The target is a DUF5666 domain-containing protein from Deinococcus, or possibly one domain of it. Its binding site comprises several strands and their adjoining loops.

Target sequence: MKVRTLLCAALLSLSSGSVQASVPQGMTLKLMHEGVQLVGTLKIARTDELLGVWSSAGRARLLRCEPRCKVVTSIPMPGTLTLGTDARARVVLGGTFKVGQRVGLVFRLKNAQIVSVQATVTR

Starting design, an 84-residue minibinder: SAKQLLEALKSFAGGGEMEIETLLEMKEYAKELLEKRENLSEEERRQLRAIIEFAERLEEEFKATGKPFKISKKKLYEILVRSQ

All structures and binding outcomes here come from computation rather than measurement. Initially, binder Leu5, Phe12, Thr22, Glu25, Met26 and Tyr29 gather around target Trp54, while binder Gln4 meets target Gln113 and Ile114. Each mutant is made from, and compared with, the best design so far, called the baseline.

## Mutant 1

With leucine 5 to proline, phenylalanine 12 to histidine and glutamate 25 to leucine, the binder is predicted to bind far more weakly than the baseline. All three original residues touch target Trp54, and no reliable pose emerges without them. Proline may also distort the first helix.

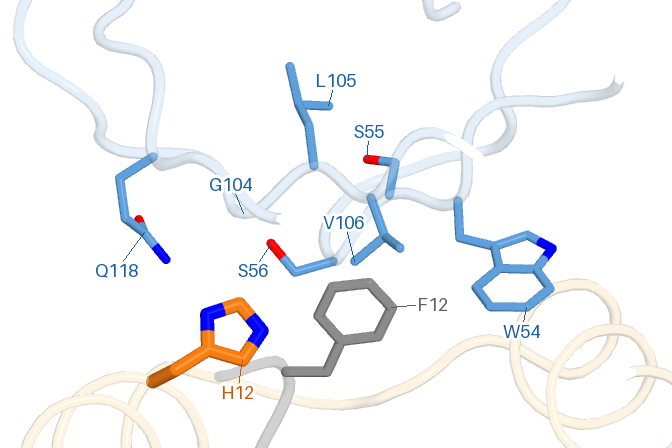
Phenylalanine 12 (gray) to histidine (orange), overlaid on the earlier pose, with target residues including Trp54 and Val106 in blue. The close-ups each come from a single predicted structure, whose polar contacts are dashed; the text counts only contacts that most of the models share.

## Mutant 2

If given glutamate 19 to aspartate, glutamate 25 to aspartate and methionine 26 to leucine, the binder is expected to bind much worse. Its placement is uncertain, but the shorter acids may fall short of target Arg59 and Trp54, the latter a hydrogen-bond partner of binder Glu25.

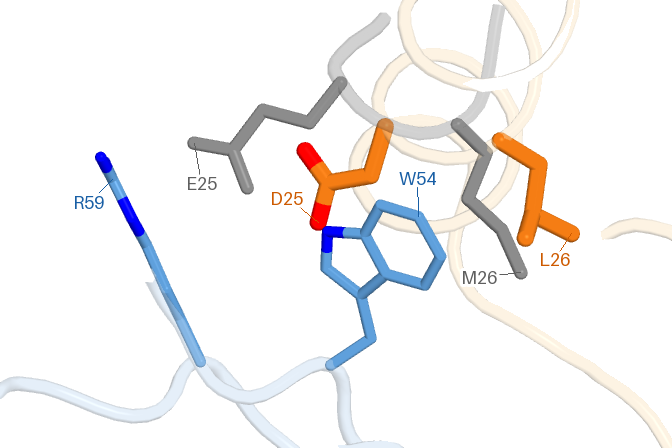
Glutamate 25 to aspartate and methionine 26 to leucine, overlaid near target Trp54 and Arg59.

## Mutant 3

Serine 11 to glutamine, phenylalanine 12 to histidine and glutamate 17 to proline are together predicted to reduce affinity sharply. No dependable complex results. Binder Phe12 ordinarily lies against target Trp54, Ser55, Ser56, Gly104 and Val106, a patch that may suit polar histidine poorly.

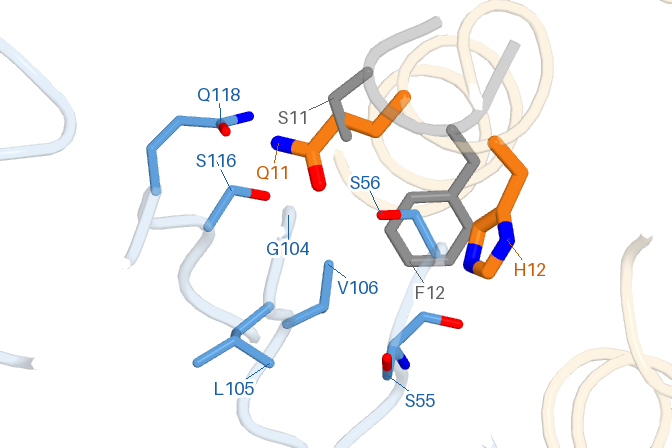
Phenylalanine 12 to histidine and serine 11 to glutamine, near target Val106 and Gln118.

## Mutant 4

Given serine 11 to histidine, phenylalanine 12 to asparagine, glutamate 25 to tyrosine and glutamate 32 to glutamine, expected binding is greatly diminished. The pose is unresolved, though losing both the phenyl ring and the carboxylate beside target Trp54 is a plausible cause.

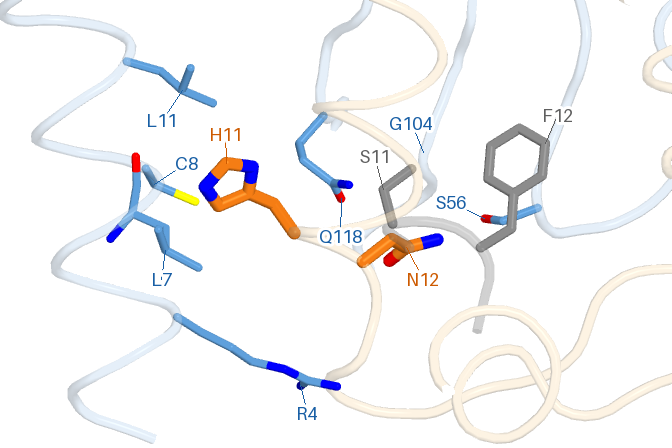
Phenylalanine 12 to asparagine and serine 11 to histidine, overlaid near target residues including Ser56, Gly104 and Gln118.

## Mutant 5

The mutant carrying glutamine 4 to phenylalanine, phenylalanine 12 to tyrosine, glutamate 17 to glutamine and glutamate 19 to glycine is computed to bind far less strongly. It cannot be placed reliably. Phenylalanine cannot reproduce the side-chain hydrogen bonds of binder Gln4, and glycine removes a side chain that rests against target Arg59.

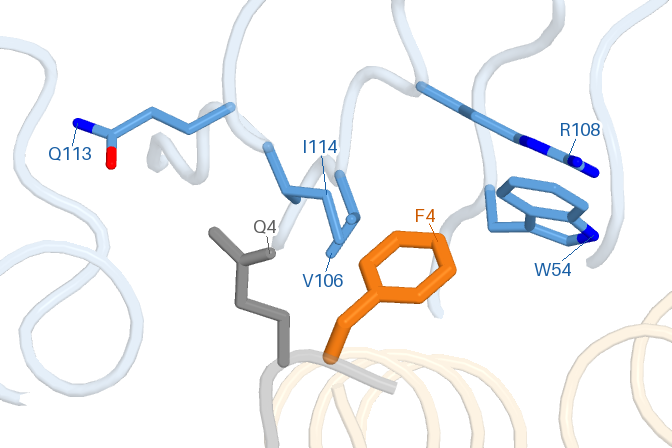
Glutamine 4 to phenylalanine, near target Arg108, Gln113 and Ile114.

## Mutant 6

With glutamine 4 to glutamate, methionine 18 to valine and methionine 26 to isoleucine, predicted binding is stronger. Binder Glu4 stays against target Ile114 but loses the glutamine's hydrogen bonds, Val18 grazes target Ser56, and Ile26 retains contact with target Trp54. The contacts do not clearly explain the gain, although less flexible side chains might help. This mutant becomes the baseline.

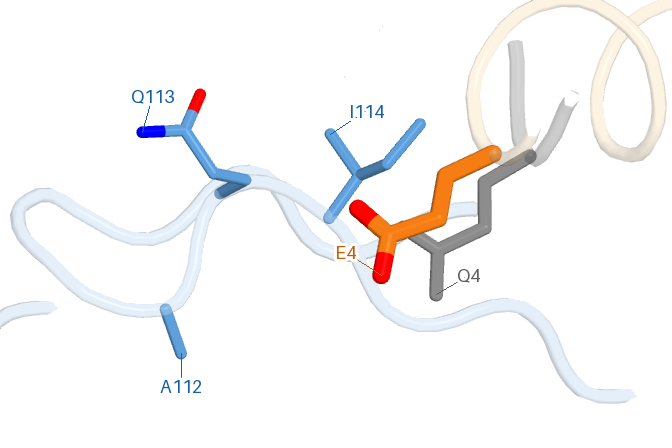
Glutamine 4 to glutamate, near target Ala112, Gln113 and Ile114.

## Mutant 7

If it receives leucine 5 to tryptophan, alanine 8 to methionine, glycine 15 to serine and leucine 33 to threonine, the binder is predicted to bind much worse. No trustworthy pose is found. Binder Leu5 already touches target Trp54 and Ile114, and Ala8 touches target Val106, so larger residues may crowd the interface.

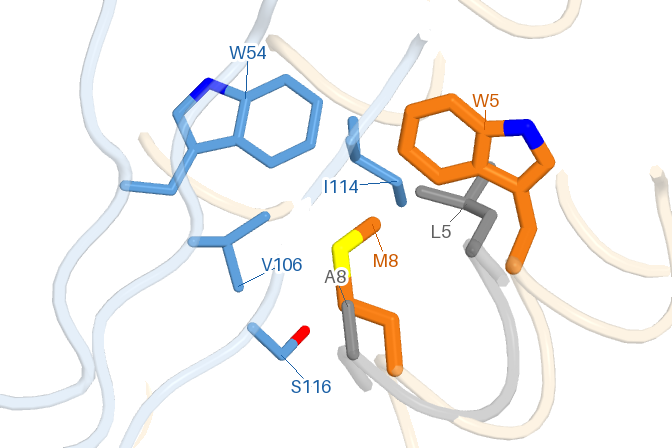
Alanine 8 to methionine and leucine 5 to tryptophan, overlaid near target Trp54, Val106 and Ile114.

## Mutant 8

The prediction for glutamate 4 to glutamine, glutamate 19 to alanine, alanine 55 to glycine and leucine 58 to glutamate is a large loss of affinity. Binder Gln4 hydrogen-bonds to the backbone of target Ala112 and Ile114, but binder Gly16 loses its backbone bond to target Ser56. The new glycine and glutamate lack steady target contacts and may destabilize the third helix.

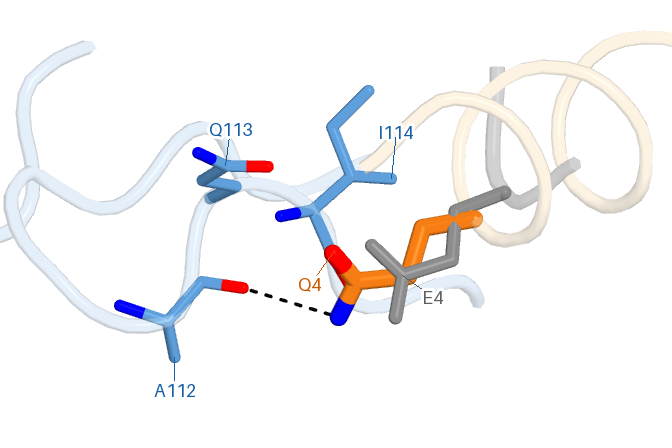
Glutamate 4 to glutamine, near target Ala112, Gln113 and Ile114.

## Mutant 9

Given glycine 15 to isoleucine, glutamate 19 to alanine, glutamate 53 to alanine and arginine 57 to glutamate, expected binding is improved. The binder shifts: its Ile15 settles against target Gly104 and Gln118, its Ala19 forms a backbone-to-backbone hydrogen bond with target Ser56, and its Thr22 bonds to the backbone of target Ser55. Binder positions 53 and 57 make no lasting contact.

The added nonpolar surface and new bonds apparently outweigh three losses: binder Leu5 leaves target Ile114, and binder Gly16 and Glu25 lose their hydrogen bonds to target Ser56 and Trp54, respectively. All four replacements enter the baseline.

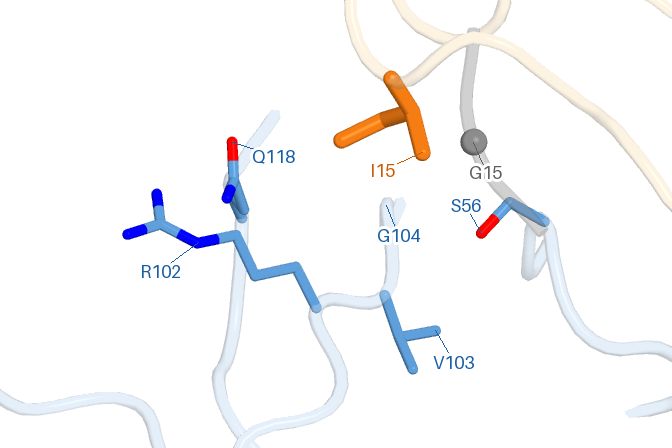
Glycine 15 to isoleucine, with the old binder overlaid on the new pose, near target Gly104 and Gln118.

## Mutant 10

The mutant with isoleucine 15 to glutamate, alanine 19 to threonine, threonine 22 to serine and glutamate 25 to aspartate is modelled as binding far less strongly. Its arrangement is uncertain. Glutamate puts charge where isoleucine meets target Gly104, and aspartate may be too short to keep the salt bridge between binder Glu25 and target Arg59.

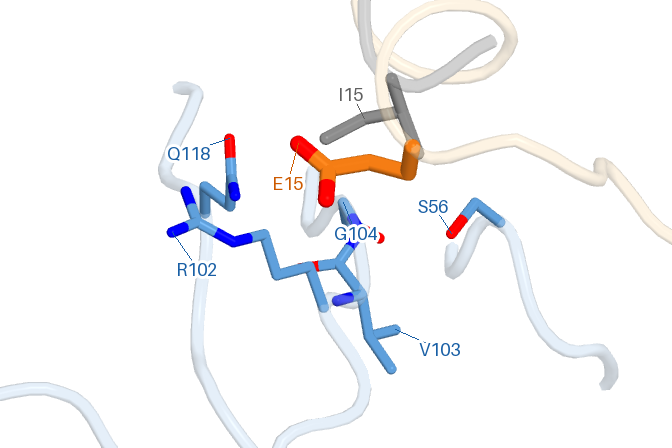
Isoleucine 15 to glutamate, overlaid near target Arg102, Gly104 and Gln118.

## Mutant 11

With isoleucine 15 to tyrosine, threonine 22 to valine and glutamate 25 to valine, predicted binding is far weaker. No pose is well supported. Valine resembles threonine in shape but lacks the hydroxyl for bonding to the backbone of target Ser55 and Gly58, and it cannot replace glutamate's salt bridge either.

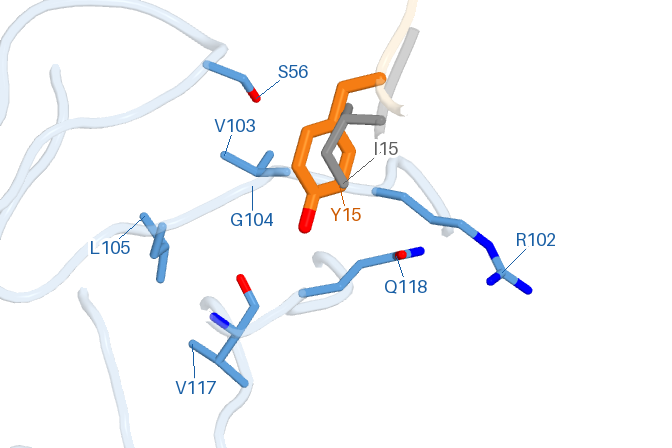
Isoleucine 15 to tyrosine, overlaid near target Val103, Gly104 and Gln118.

## Mutant 12

If given glutamate 38 to proline, asparagine 39 to aspartate and valine 81 to arginine, the binder is expected to bind better. None of these positions steadily touches the target, although binder Tyr29 gains contact with target Arg108. The effect is presumably indirect, perhaps through a stiffer loop after the second helix. This mutant becomes the baseline.

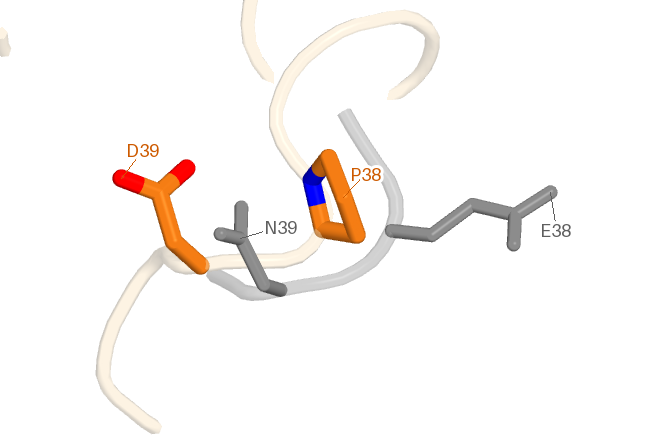
Glutamate 38 to proline and asparagine 39 to aspartate, with no target residue close enough to draw.

## Mutant 13

Glutamate 17 to glutamine, valine 18 to isoleucine and threonine 22 to serine are together predicted to reduce affinity. Binder Ser22 keeps the hydrogen bond to target Ser55 but not that to Gly58. Binder Phe12 also loses target Gly104, and Ile15 loses target Val103 and Gln118. New hydrogen bonds from binder Gln17, Ala19 and Glu25 apparently fail to compensate, suggesting that close packing matters more here.

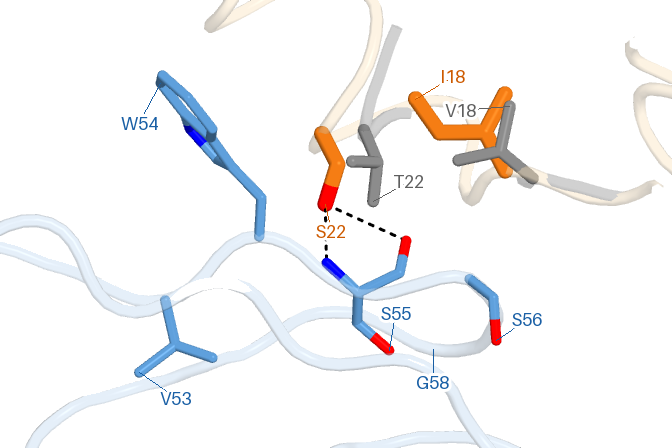
Threonine 22 to serine and valine 18 to isoleucine, near target Trp54, Ser55, Ser56 and Gly58.

## Mutant 14

Given leucine 5 to phenylalanine, phenylalanine 12 to isoleucine, alanine 19 to glutamine and tyrosine 29 to glutamate, expected binding is greatly diminished. The complex is poorly defined. Three replacements alter residues touching target Trp54, and probably disturb the fit around its ring.

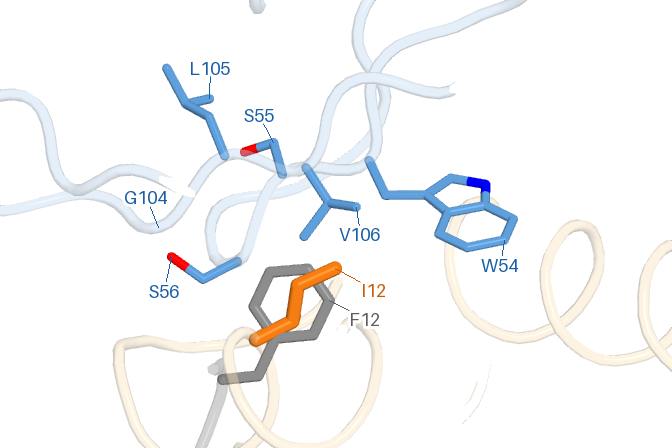
Phenylalanine 12 to isoleucine, overlaid near target Trp54, Gly104 and Val106.

## Mutant 15

The mutant combining glutamate 4 to glutamine, valine 18 to isoleucine, alanine 19 to tryptophan and glutamate 57 to arginine is computed to bind far less strongly. It has no reliable placement. Binder Ala19 lies close against target Ser56 and Ala57, where bulky tryptophan may obstruct backbone pairing.

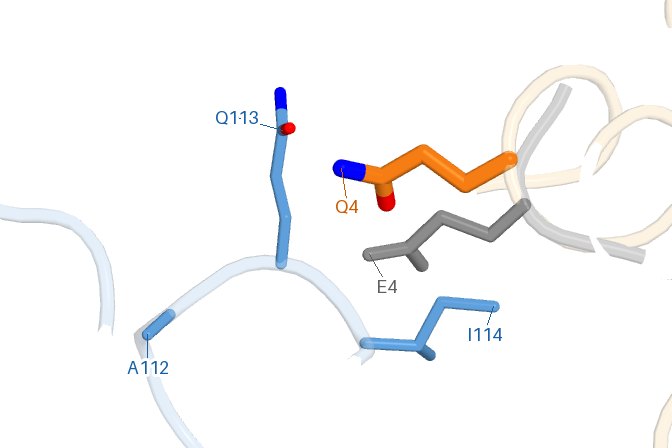
Glutamate 4 to glutamine, overlaid near target Ala112, Gln113 and Ile114.

## Mutant 16

With glutamate 4 to phenylalanine, phenylalanine 12 to histidine and threonine 22 to histidine, predicted binding is much weaker. Although the pose is undetermined, the replacements likely disrupt both the packing at target Trp54 and the hydrogen bonds to the target backbone at Ile114, Ser55 and Gly58.

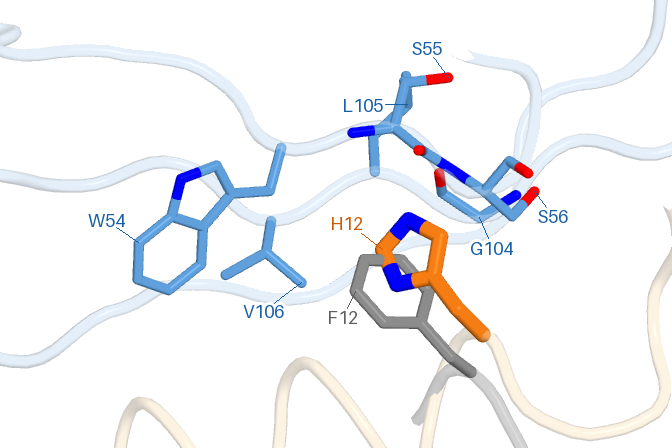
Phenylalanine 12 to histidine, overlaid near target Trp54, Gly104 and Val106.

## Mutant 17

If it receives serine 11 to phenylalanine, valine 18 to glutamine and tyrosine 29 to phenylalanine, the binder is predicted to bind far worse. The replacements add bulk near target Ser116, add polarity beside target Ser56, and remove a hydroxyl from the ring touching target Trp54 and Arg108. Without a dependable pose, the cause remains unclear.

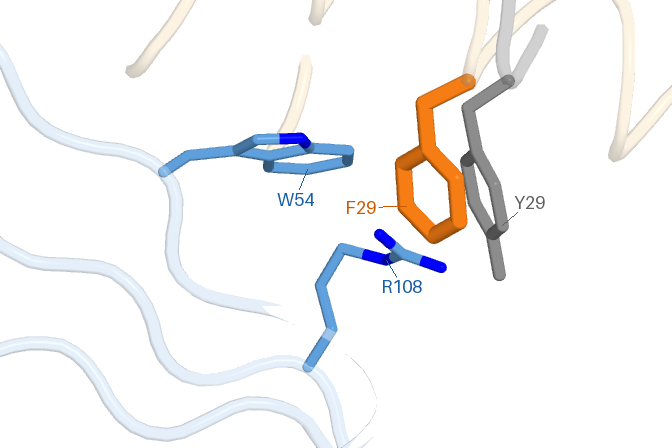
Tyrosine 29 to phenylalanine, overlaid near target Trp54 and Arg108.

## Mutant 18

The prediction for isoleucine 15 to alanine, valine 18 to isoleucine, isoleucine 26 to methionine and proline 38 to glutamate is a steep fall in affinity. Binder Ala15 loses target Val103 and Gly104 and only brushes Gln118, while binder Ile18 scarcely meets target Ser56. Binder Met26 still touches target Trp54. Looser packing plausibly contributes, as may the loss of the loop proline.

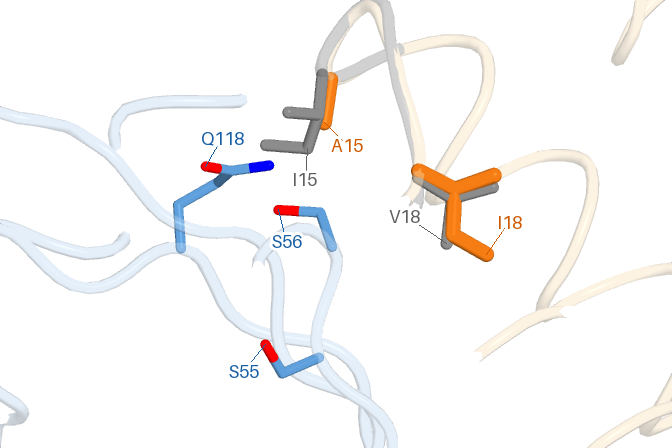
Isoleucine 15 to alanine and valine 18 to isoleucine, with the old binder overlaid on the new pose, near target Ser55, Ser56 and Gln118.

## Mutant 19

Given glutamate 4 to valine, threonine 22 to glutamine and lysine 70 to histidine, expected binding is much diminished. No convincing pose emerges. Valine's side chain cannot hydrogen-bond to target Ile114, and glutamine may be too long for threonine's place beside target Ser55 and Gly58.

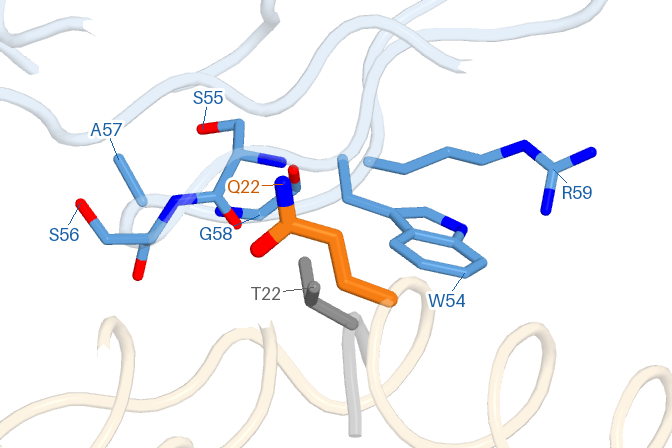
Threonine 22 to glutamine, overlaid near target Trp54, Ser55 and Gly58.

## The resulting design

The best design is mutant 12, which also carries the replacements of mutants 6 and 9. Its interface is modelled with confidence, and it is predicted to bind far better than the starting design.

Final sequence: SAKELLEALKSFAGIGEVAIETLLEIKEYAKELLEKRPDLSEEERRQLRAIIAFAEELEEEFKATGKPFKISKKKLYEILRRSQ

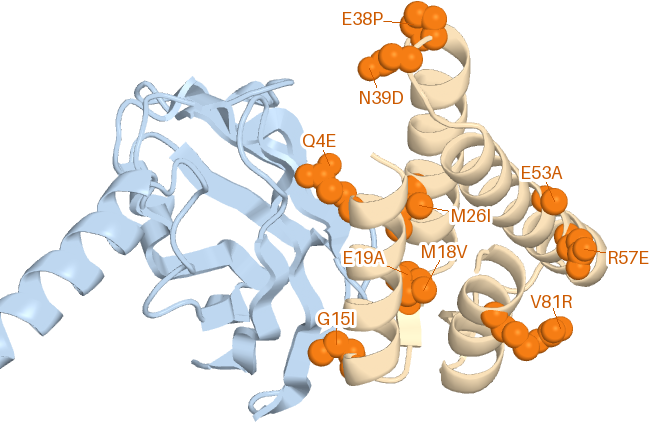
The final complex, with the target pale blue, the binder pale orange and side chains that differ from the start as orange spheres.

Because every mutant combines replacements, preferences at individual positions are inferences. The predictions favor a largely hydrophobic enclosure for target Trp54, built from binder Leu5, Ala8, Phe12, Ile26 and Tyr29. Binder Phe12 also reaches target Gly104 and Val106, and the branched, nonpolar Ile15 extends the packing to target Val103 and Gln118.

Around this core, they favor polar contacts of suitable reach: binder Thr22 with the backbone of target Ser55 and Gly58, binder Glu4 with the backbone of target Ile114, and binder Glu25 with target Arg59. On the binder strand, compact Val18 and a small, backbone-paired Ala19 suit target Ser56.

They disfavor combinations that replace binder Phe12 or Thr22, enlarge its Leu5, Ala8 or Ala19, shorten its Glu25, or exchange its Ile15 for a small, charged or aromatic residue. New prolines or glycines within the binder's helices likewise appear only in mutants predicted to bind far worse.